The target is a NUDIX hydrolase from Candidatus Saccharibacteria.

Target sequence: MPNRNKAIIRNDKNQILLLKNKDYWDIPVGRMDQGEDIEAALLRELNEEIGVDRVVGKQLWNVVRAVKQLSYGNMMTSLMLIVYRVRLPADQIPHSCEPGAVLNWVSYEEAANRLKNKYPDSFCQAVAYLS

Starting minibinder sequence: MKRVRQDVLIAGAPATVYVELDDEDEDHFETEIDFSHPNSPNLTARELISASLKAFKTAAKDFQAKYGIEIDLSIFDDDQ

The two are predicted to dock like this:
Amino acid sequence: MPNRNKAIIRNDKNQILLLKNKDYWDIPVGRMDQGEDIEAALLRELNEEIGVDRVVGKQLWNVVRAVKQLSYGNMMTSLMLIVYRVRLPADQIPHSCEPGAVLNWVSYEEAANRLKNKYPDSFCQAVAYLS
Amino acid sequence: MKRVRQDVLIAGAPATVYVELDDEDEDHFETEIDFSHPNSPNLTARELISASLKAFKTAAKDFQAKYGIEIDLSIFDDDQ
Repeated sequence: MPNRNKAIIRNDKNQILLLKNKDYWDIPVGRMDQGEDIEAALLRELNEEIGVDRVVGKQLWNVVRAVKQLSYGNMMTSLMLIVYRVRLPADQIPHSCEPGAVLNWVSYEEAANRLKNKYPDSFCQAVAYLS
Repeated sequence: MKRVRQDVLIAGAPATVYVELDDEDEDHFETEIDFSHPNSPNLTARELISASLKAFKTAAKDFQAKYGIEIDLSIFDDDQ
């Protein structure tokens, strides 16, 4: 499973941009191939998912890994997320580039609530207290 | 909830490493490195991945010692 870039995209109203895929909310963006430059992958994936090609104020905020380890058979599921905080320049208007996907600007607390099904509790708590 | 927390430096940047196990899902470990301090590490993306895996592995060893629970530490090996 390749590593993934995620972008906490903030605006001046203390909101972050979430994307709904089918039945759950998530943070843009998606998979990054091994060996790909992470910054280049971040911008490529943002363009593909929400139609923007520039960000400002990029800062590394969090690295998350969830690991499932079964006691019998030793099967593992692992996903490593590299999470940046960014803002969009005023001329960068996000829109959903995936059919059926919805974008929403939500408060930090609401984002934390929506992400609980997919992200660790400590990560969701950190999202709720973004500053 | 079983949890360890380590305050560390990653390339000179302060970070907090967590390893967590929910008592209701005892074979699913969650690990996190929080860079909520104002300074980001001066690392390439490849270096950040490698440093993060090492930090997770160290914290997982502490978790094993604290709770007597075995974690397959190879899940934190760099696959380069």

All structures and binding effects described here are computed predictions, and none has been measured.

## Round 1: I49W

What happens when the starting binder, our first template, takes the mutation I49W in its first helix?

Result: Predicted binding is reduced, and the template stays. I49 nestles against target I38, M80 and I82, whereas the mutant cannot be placed reliably. Tryptophan is probably too bulky for this hydrophobic patch.

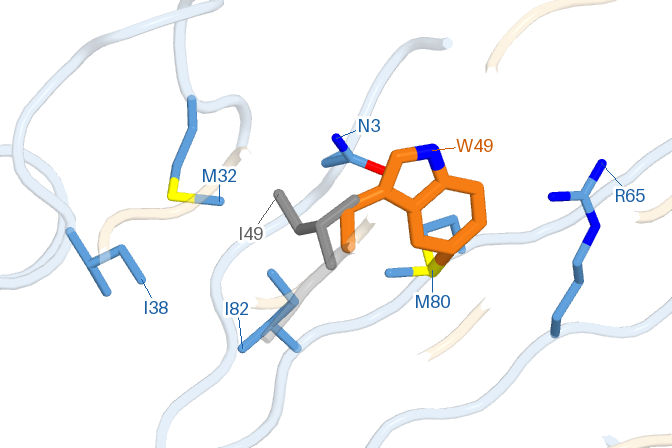
I49W near target I38, M80 and I82, with the old side chain gray, the new one orange and target residues blue. In every panel, a dashed line is a polar contact in that particular model; the text goes by what most predictions agree on, which may be fewer bonds.

## Round 2: D72Y

How does the binder respond to D72Y in a loop?

Result: The predicted loss is large, so the mutation is dropped. The backbone of D72 hydrogen-bonds to target Q69, and with tyrosine no dependable pose emerges. A side-chain swap need not break a backbone bond, so the contacts leave this unexplained.

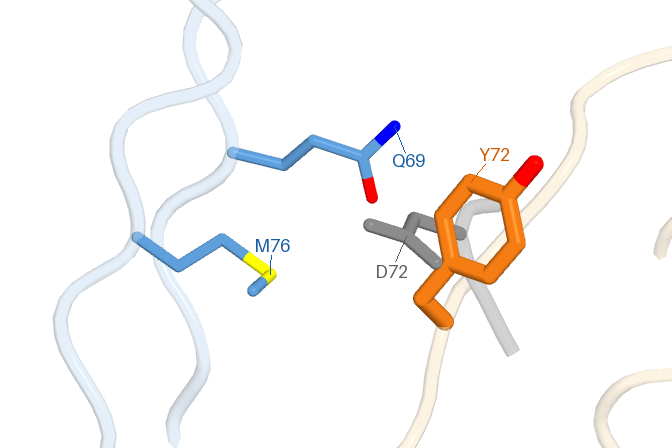
D72Y laid onto the earlier pose, beside target Q69 and M76.

## Round 3: E32Q and F56W

What about E32Q in the third strand, which runs alongside a target strand, together with F56W in the helix?

Result: Predicted binding is improved, and this becomes the template. Q32 keeps glutamate's hydrogen bonds to target N62 and S122 but loses one to the F123 backbone. W56 retains contact with target V63 and R65 and also reaches M80. The broader ring may help, but neither mutation is tested alone.

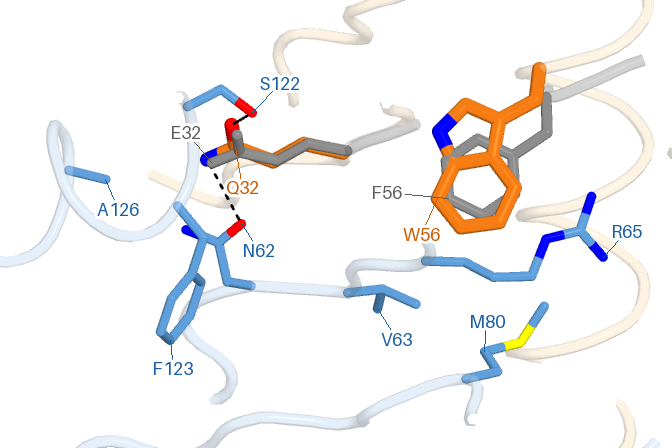
E32Q and F56W with target N62, V63, R65, M80 and S122.

## Round 4: L53W and Q80M

Suppose the helix takes L53W and the binder's last residue takes Q80M. What follows?

Result: The pair brings a predicted loss and is discarded. L53 touches target M80, and W53 adds R65. The binder's residue 80, previously without a lasting contact, now meets target M1. Extra contact evidently does not guarantee a better design.

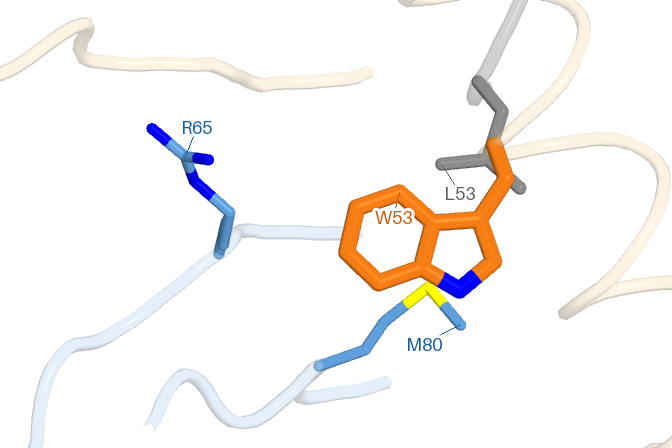
L53W beside target R65 and M80.

## Round 5: Q32L and S52F

What do Q32L in the strand and S52F in the helix do?

Result: Predicted binding is reduced, leaving the template in place. L32 rests against target N62, V64 and S122 but cannot make glutamine's hydrogen bonds. F52 leans on target V63, which serine only grazed, while binder L48 loses its contacts with target L60, V63 and I82. Lost polar bonds or crowding could be responsible.

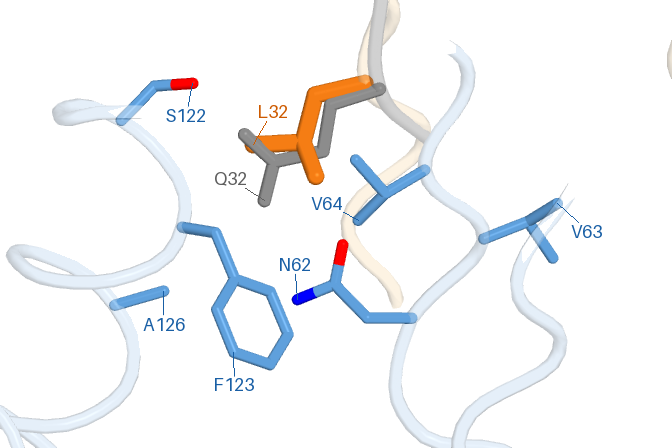
Q32L near target N62, V64 and S122.

## Round 6: F35L

How does F35L, in the loop after the third strand, fare?

Result: It gives a predicted loss and is set aside. Leucine preserves phenylalanine's contacts with target L60 and W61, including the backbone bond to W61. Elsewhere some contacts appear, but binder P41 leaves target L60 and binder L53 leaves target M80. In this pose, the larger ring may help seat the binder.

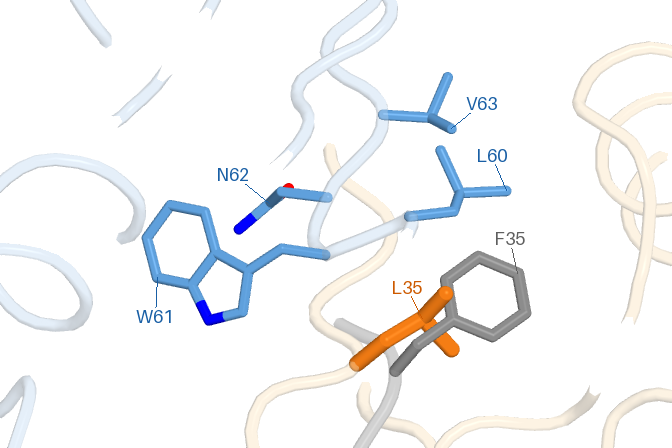
F35L beside target L60 and W61.

## Round 7: L48F

What is the effect of L48F in the helix?

Result: Predicted binding is sharply reduced, and leucine stays. L48 fits among target L60, V63 and I82, while phenylalanine reaches only the first two. Binder F35 and P41 also lose target L60, and binder Q32 loses its hydrogen bond to target N62. The rigid ring seems to suit this site poorly.

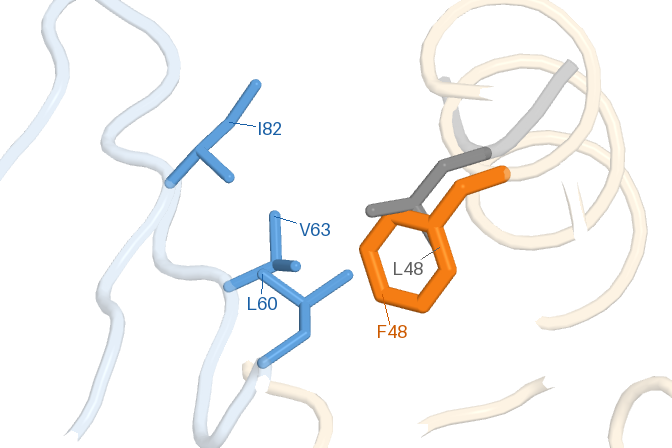
L48F with target L60, V63 and I82.

## Round 8: L48E and L53Y

And if the helix takes both L48E and L53Y?

Result: A large predicted loss rules the pair out. The two leucines cover target L60, V63, I82 and M80, but the mutant has no trustworthy pose. Burying a charge at binder position 48 is a plausible cause, though the tyrosine may contribute.

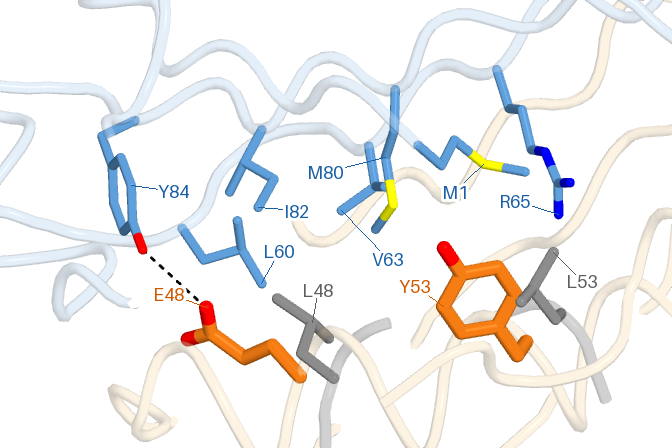
L48E and L53Y near target L60, V63, M80 and I82.

## Round 9: D27F

What does D27F do in the third strand?

Result: A predicted gain makes this the template. D27 touches target K68 and pairs its backbone with Q69. F27 instead pairs with target V67 and lays its ring against Q69 and M75.

The pose shifts, with the strand pairing sliding by two residues. Binder F29 and T31 give up their old backbone partners, binder D25 now pairs with target Q69, and binder H28 reaches target P120. The gain may reflect this whole rearrangement as well as the ring's hydrophobic contact.

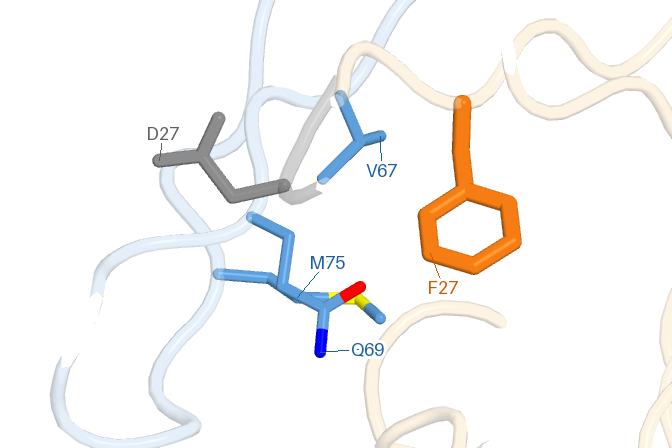
D27F with target V67, Q69 and M75, the old binder laid onto the new pose.

## Round 10: D25E and T44S

What comes of D25E in the strand with T44S in a loop?

Result: Predicted binding is essentially unchanged, so the template stands. E25 loses aspartate's backbone pairing with target Q69, and binder residue 44 only skims target E39 and L60 either way. Both positions appear peripheral.

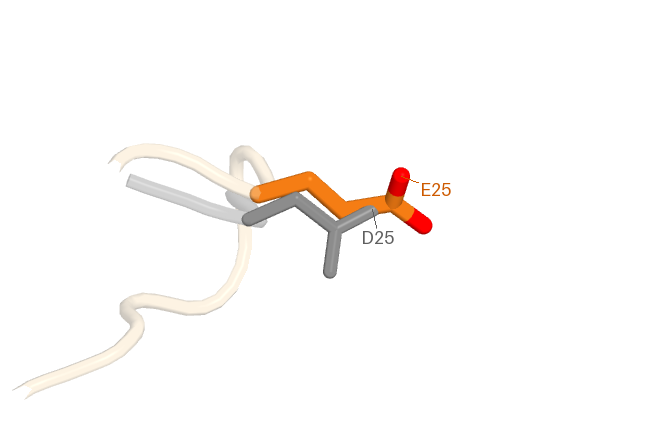
D25E, with no target residue close enough to be drawn.

## Round 11: F35H and E70R

How do the loop mutations F35H and E70R play out?

Result: There is no clear predicted gain or loss, and neither is kept. F35 now lies against target Q59, W61 and R85; histidine keeps only W61, adding a hydrogen bond to its backbone. Binder residue 70 hardly meets the target with either charge. Gains and losses at the interface may cancel.

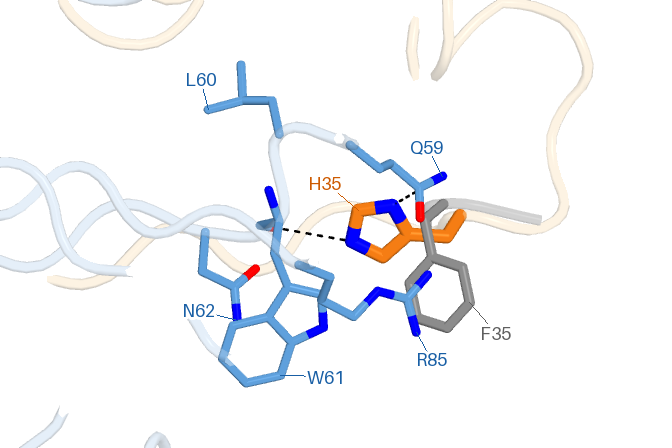
F35H near target Q59, W61 and R85.

## Round 12: L48V and W56L

What if the helix carries L48V and W56L?

Result: Predicted binding is greatly reduced, and both are rejected. V48 keeps target L60 but loses V63, and L56 gives up tryptophan's hold on target V63, R65 and M80. Binder F27 also loses its backbone bond to target V67. The smaller side chains probably leave the interface underfilled, though their effects cannot be separated.

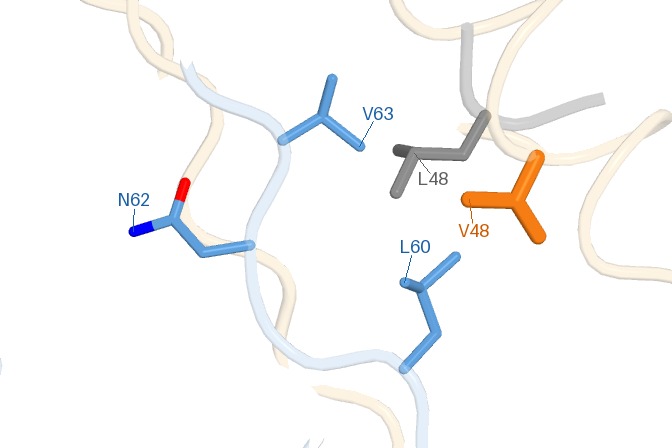
L48V near target L60 and V63.

## Round 13: E20R and I33V

Where do E20R in the second strand and I33V in the third lead?

Result: They lead to a predicted loss, and the template holds. R20 touches target P120 but forfeits glutamate's hydrogen bond to S122. V33, one carbon shorter, still pairs with target W61 but no longer reaches L60. Either change could matter.

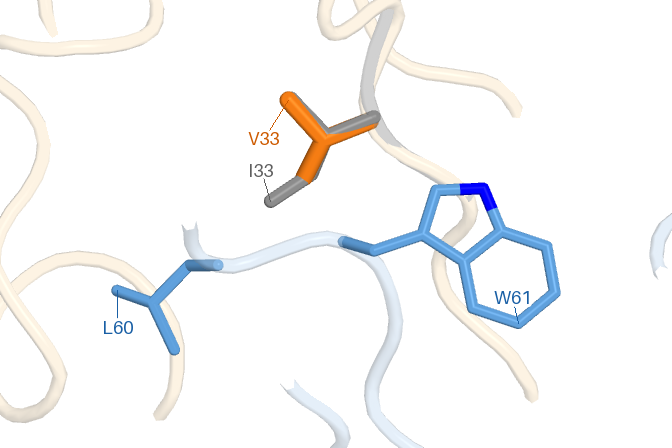
I33V beside target L60 and W61.

## Round 14: F35L

What does F35L do on the present template?

Result: This time predicted binding is improved, and the mutant becomes the template. Leucine touches target Q59, W61 and R85, just as phenylalanine does, so the contacts do not explain the gain. Since round 6, however, the shifted pose has changed this residue's neighbors, which may be why the outcome reverses.

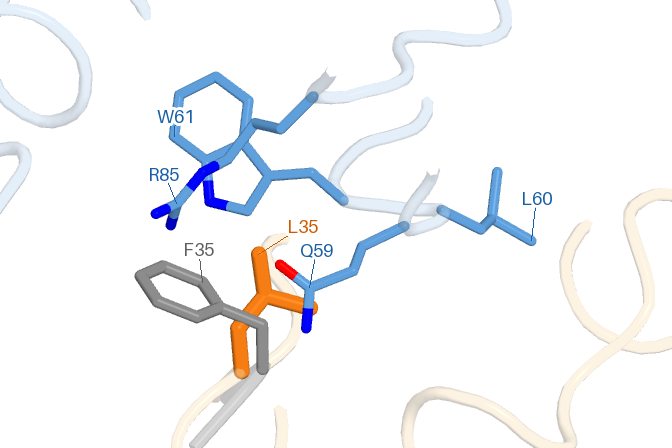
F35L with target Q59, W61 and R85.

## Round 15: D25G

What happens when D25G removes a side chain from the third strand?

Result: Predicted binding is about the same, and aspartate stays. Its backbone pairing with target Q69 fades to a glancing contact with glycine, suggesting that this end of the pairing contributes little.

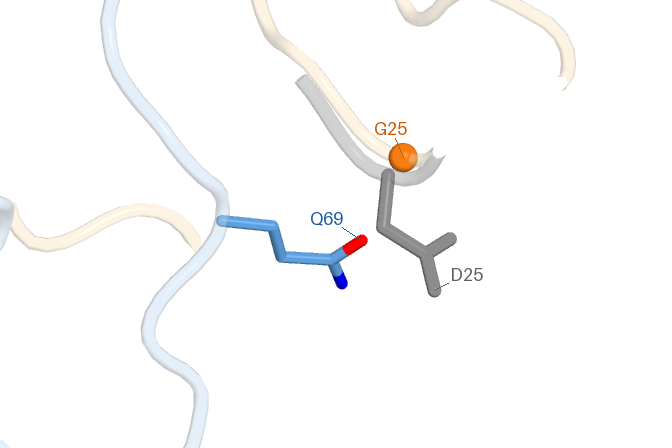
D25G beside target Q69.

## Round 16: M1D and I71N

How does the binder fare with M1D at its start and I71N in a loop?

Result: Predicted binding hardly moves, and the template is retained. Where methionine brushed target D121, aspartate sets a like charge nearby, and binder R3 loses its salt bridge to D121. N71 drops isoleucine's contact with target M75. New contacts, including binder I33 with target L60, may compensate.

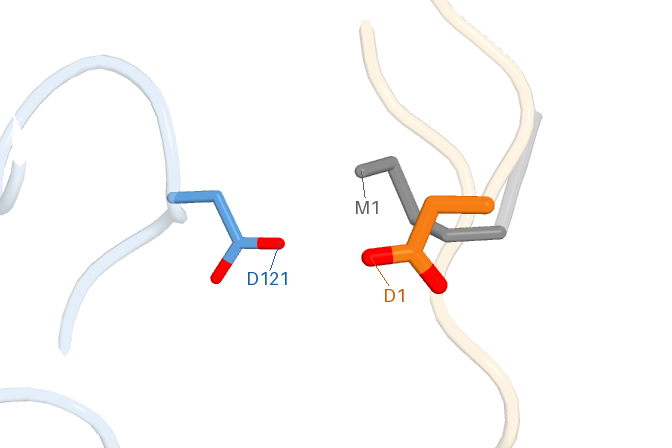
M1D near target D121.

## Round 17: D25E

What does D25E do on its own?

Result: Predicted binding is again effectively unchanged, so the mutation is not adopted. Glutamate loses the backbone pairing with target Q69 and only brushes it. As with glycine, that bond looks dispensable.

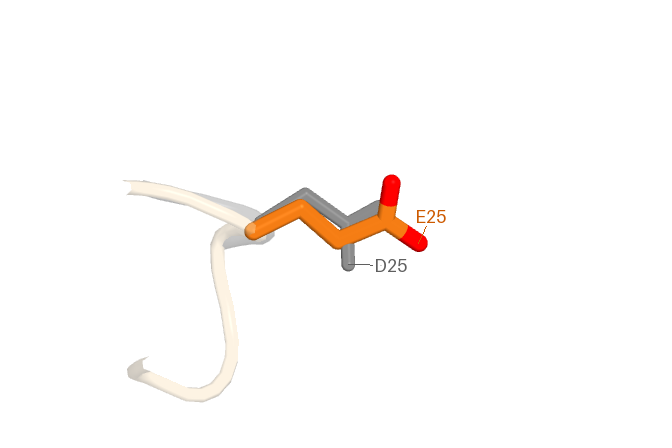
D25E, with no target residue near enough to appear.

## Round 18: H28W and L53N

What follows from H28W in the strand and L53N in the helix?

Result: The pair yields a predicted gain and becomes the template. H28 touches target P120, while W28 spreads across V64, A66 and P120. L53 has only faint contacts in this template, whereas N53 hydrogen-bonds to target R65. Wider hydrophobic coverage and the new polar bond could both help, but neither is isolated.

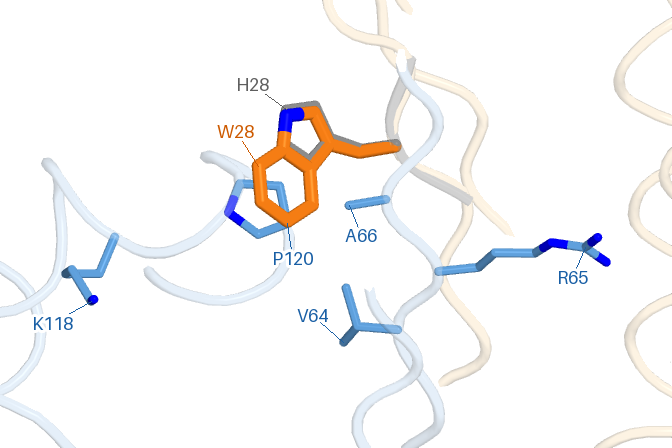
H28W with target V64, A66 and P120.

## Round 19: R3M and Y18W

What about R3M in the first strand with Y18W in the second?

Result: Predicted binding stays roughly level, and neither is carried forward. M3 gives up arginine's salt bridge to target D121, while W18 rests on target S122 as tyrosine did. The salt bridge may matter little, or new contacts from binder E20 and E26 may offset its loss.

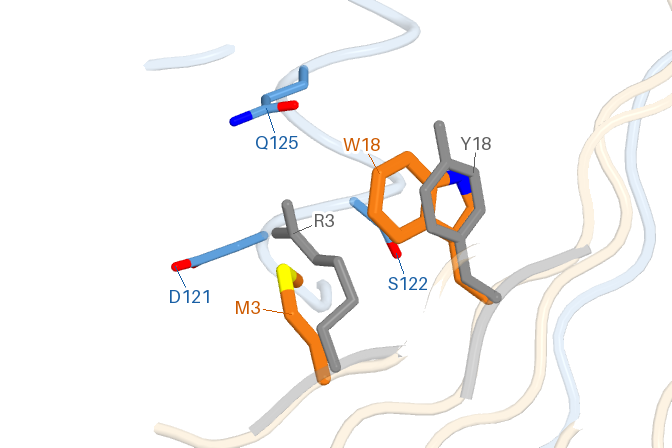
R3M and Y18W near target D121, S122 and Q125.

## What the predictions favor

The best design is the template from round 18, carrying D27F, H28W, E32Q, F35L, L53N and F56W. Its predicted binding is greatly improved over the start, and its interface is modelled with confidence.

Final minibinder sequence: MKRVRQDVLIAGAPATVYVELDDEDEFWFETQIDLSHPNSPNLTARELISASNKAWKTAAKDFQAKYGIEIDLSIFDDDQ

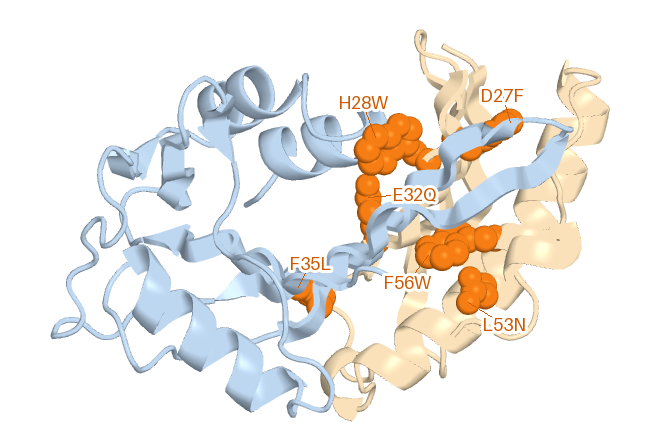
The final complex, with the target pale blue, the binder pale orange and side chains that differ from the start as orange spheres.

The predictions favor a binder strand whose residues 27, 29, 31 and 33 pair through the backbone with target V67, R65, V63 and W61. Along it, they favor aromatic side chains at 27, against target Q69 and M75, and at 28, over target V64, A66 and P120. Binder E20, E30 and Q32 supply hydrogen bonds around target N62 and S122. Leucine is preferred at binder position 35, but only in the shifted pose.

On the binder's helix, the predictions favor aliphatic L48 and I49 against the patch formed by target L60, V63, M80 and I82. A broad ring at 56 and a small polar side chain at 53 accompany gains, both next to target R65, though each arrives with another mutation. Binder position 25 tolerates change.

The predictions argue against phenylalanine at binder position 48, tryptophan at 49 and tyrosine at 72. With less certainty, because the mutations come in pairs, they also disfavor a charge at 48, smaller side chains at 48 and 56, large rings at 52 and 53, and losing the hydrogen bonds at 20 and 32.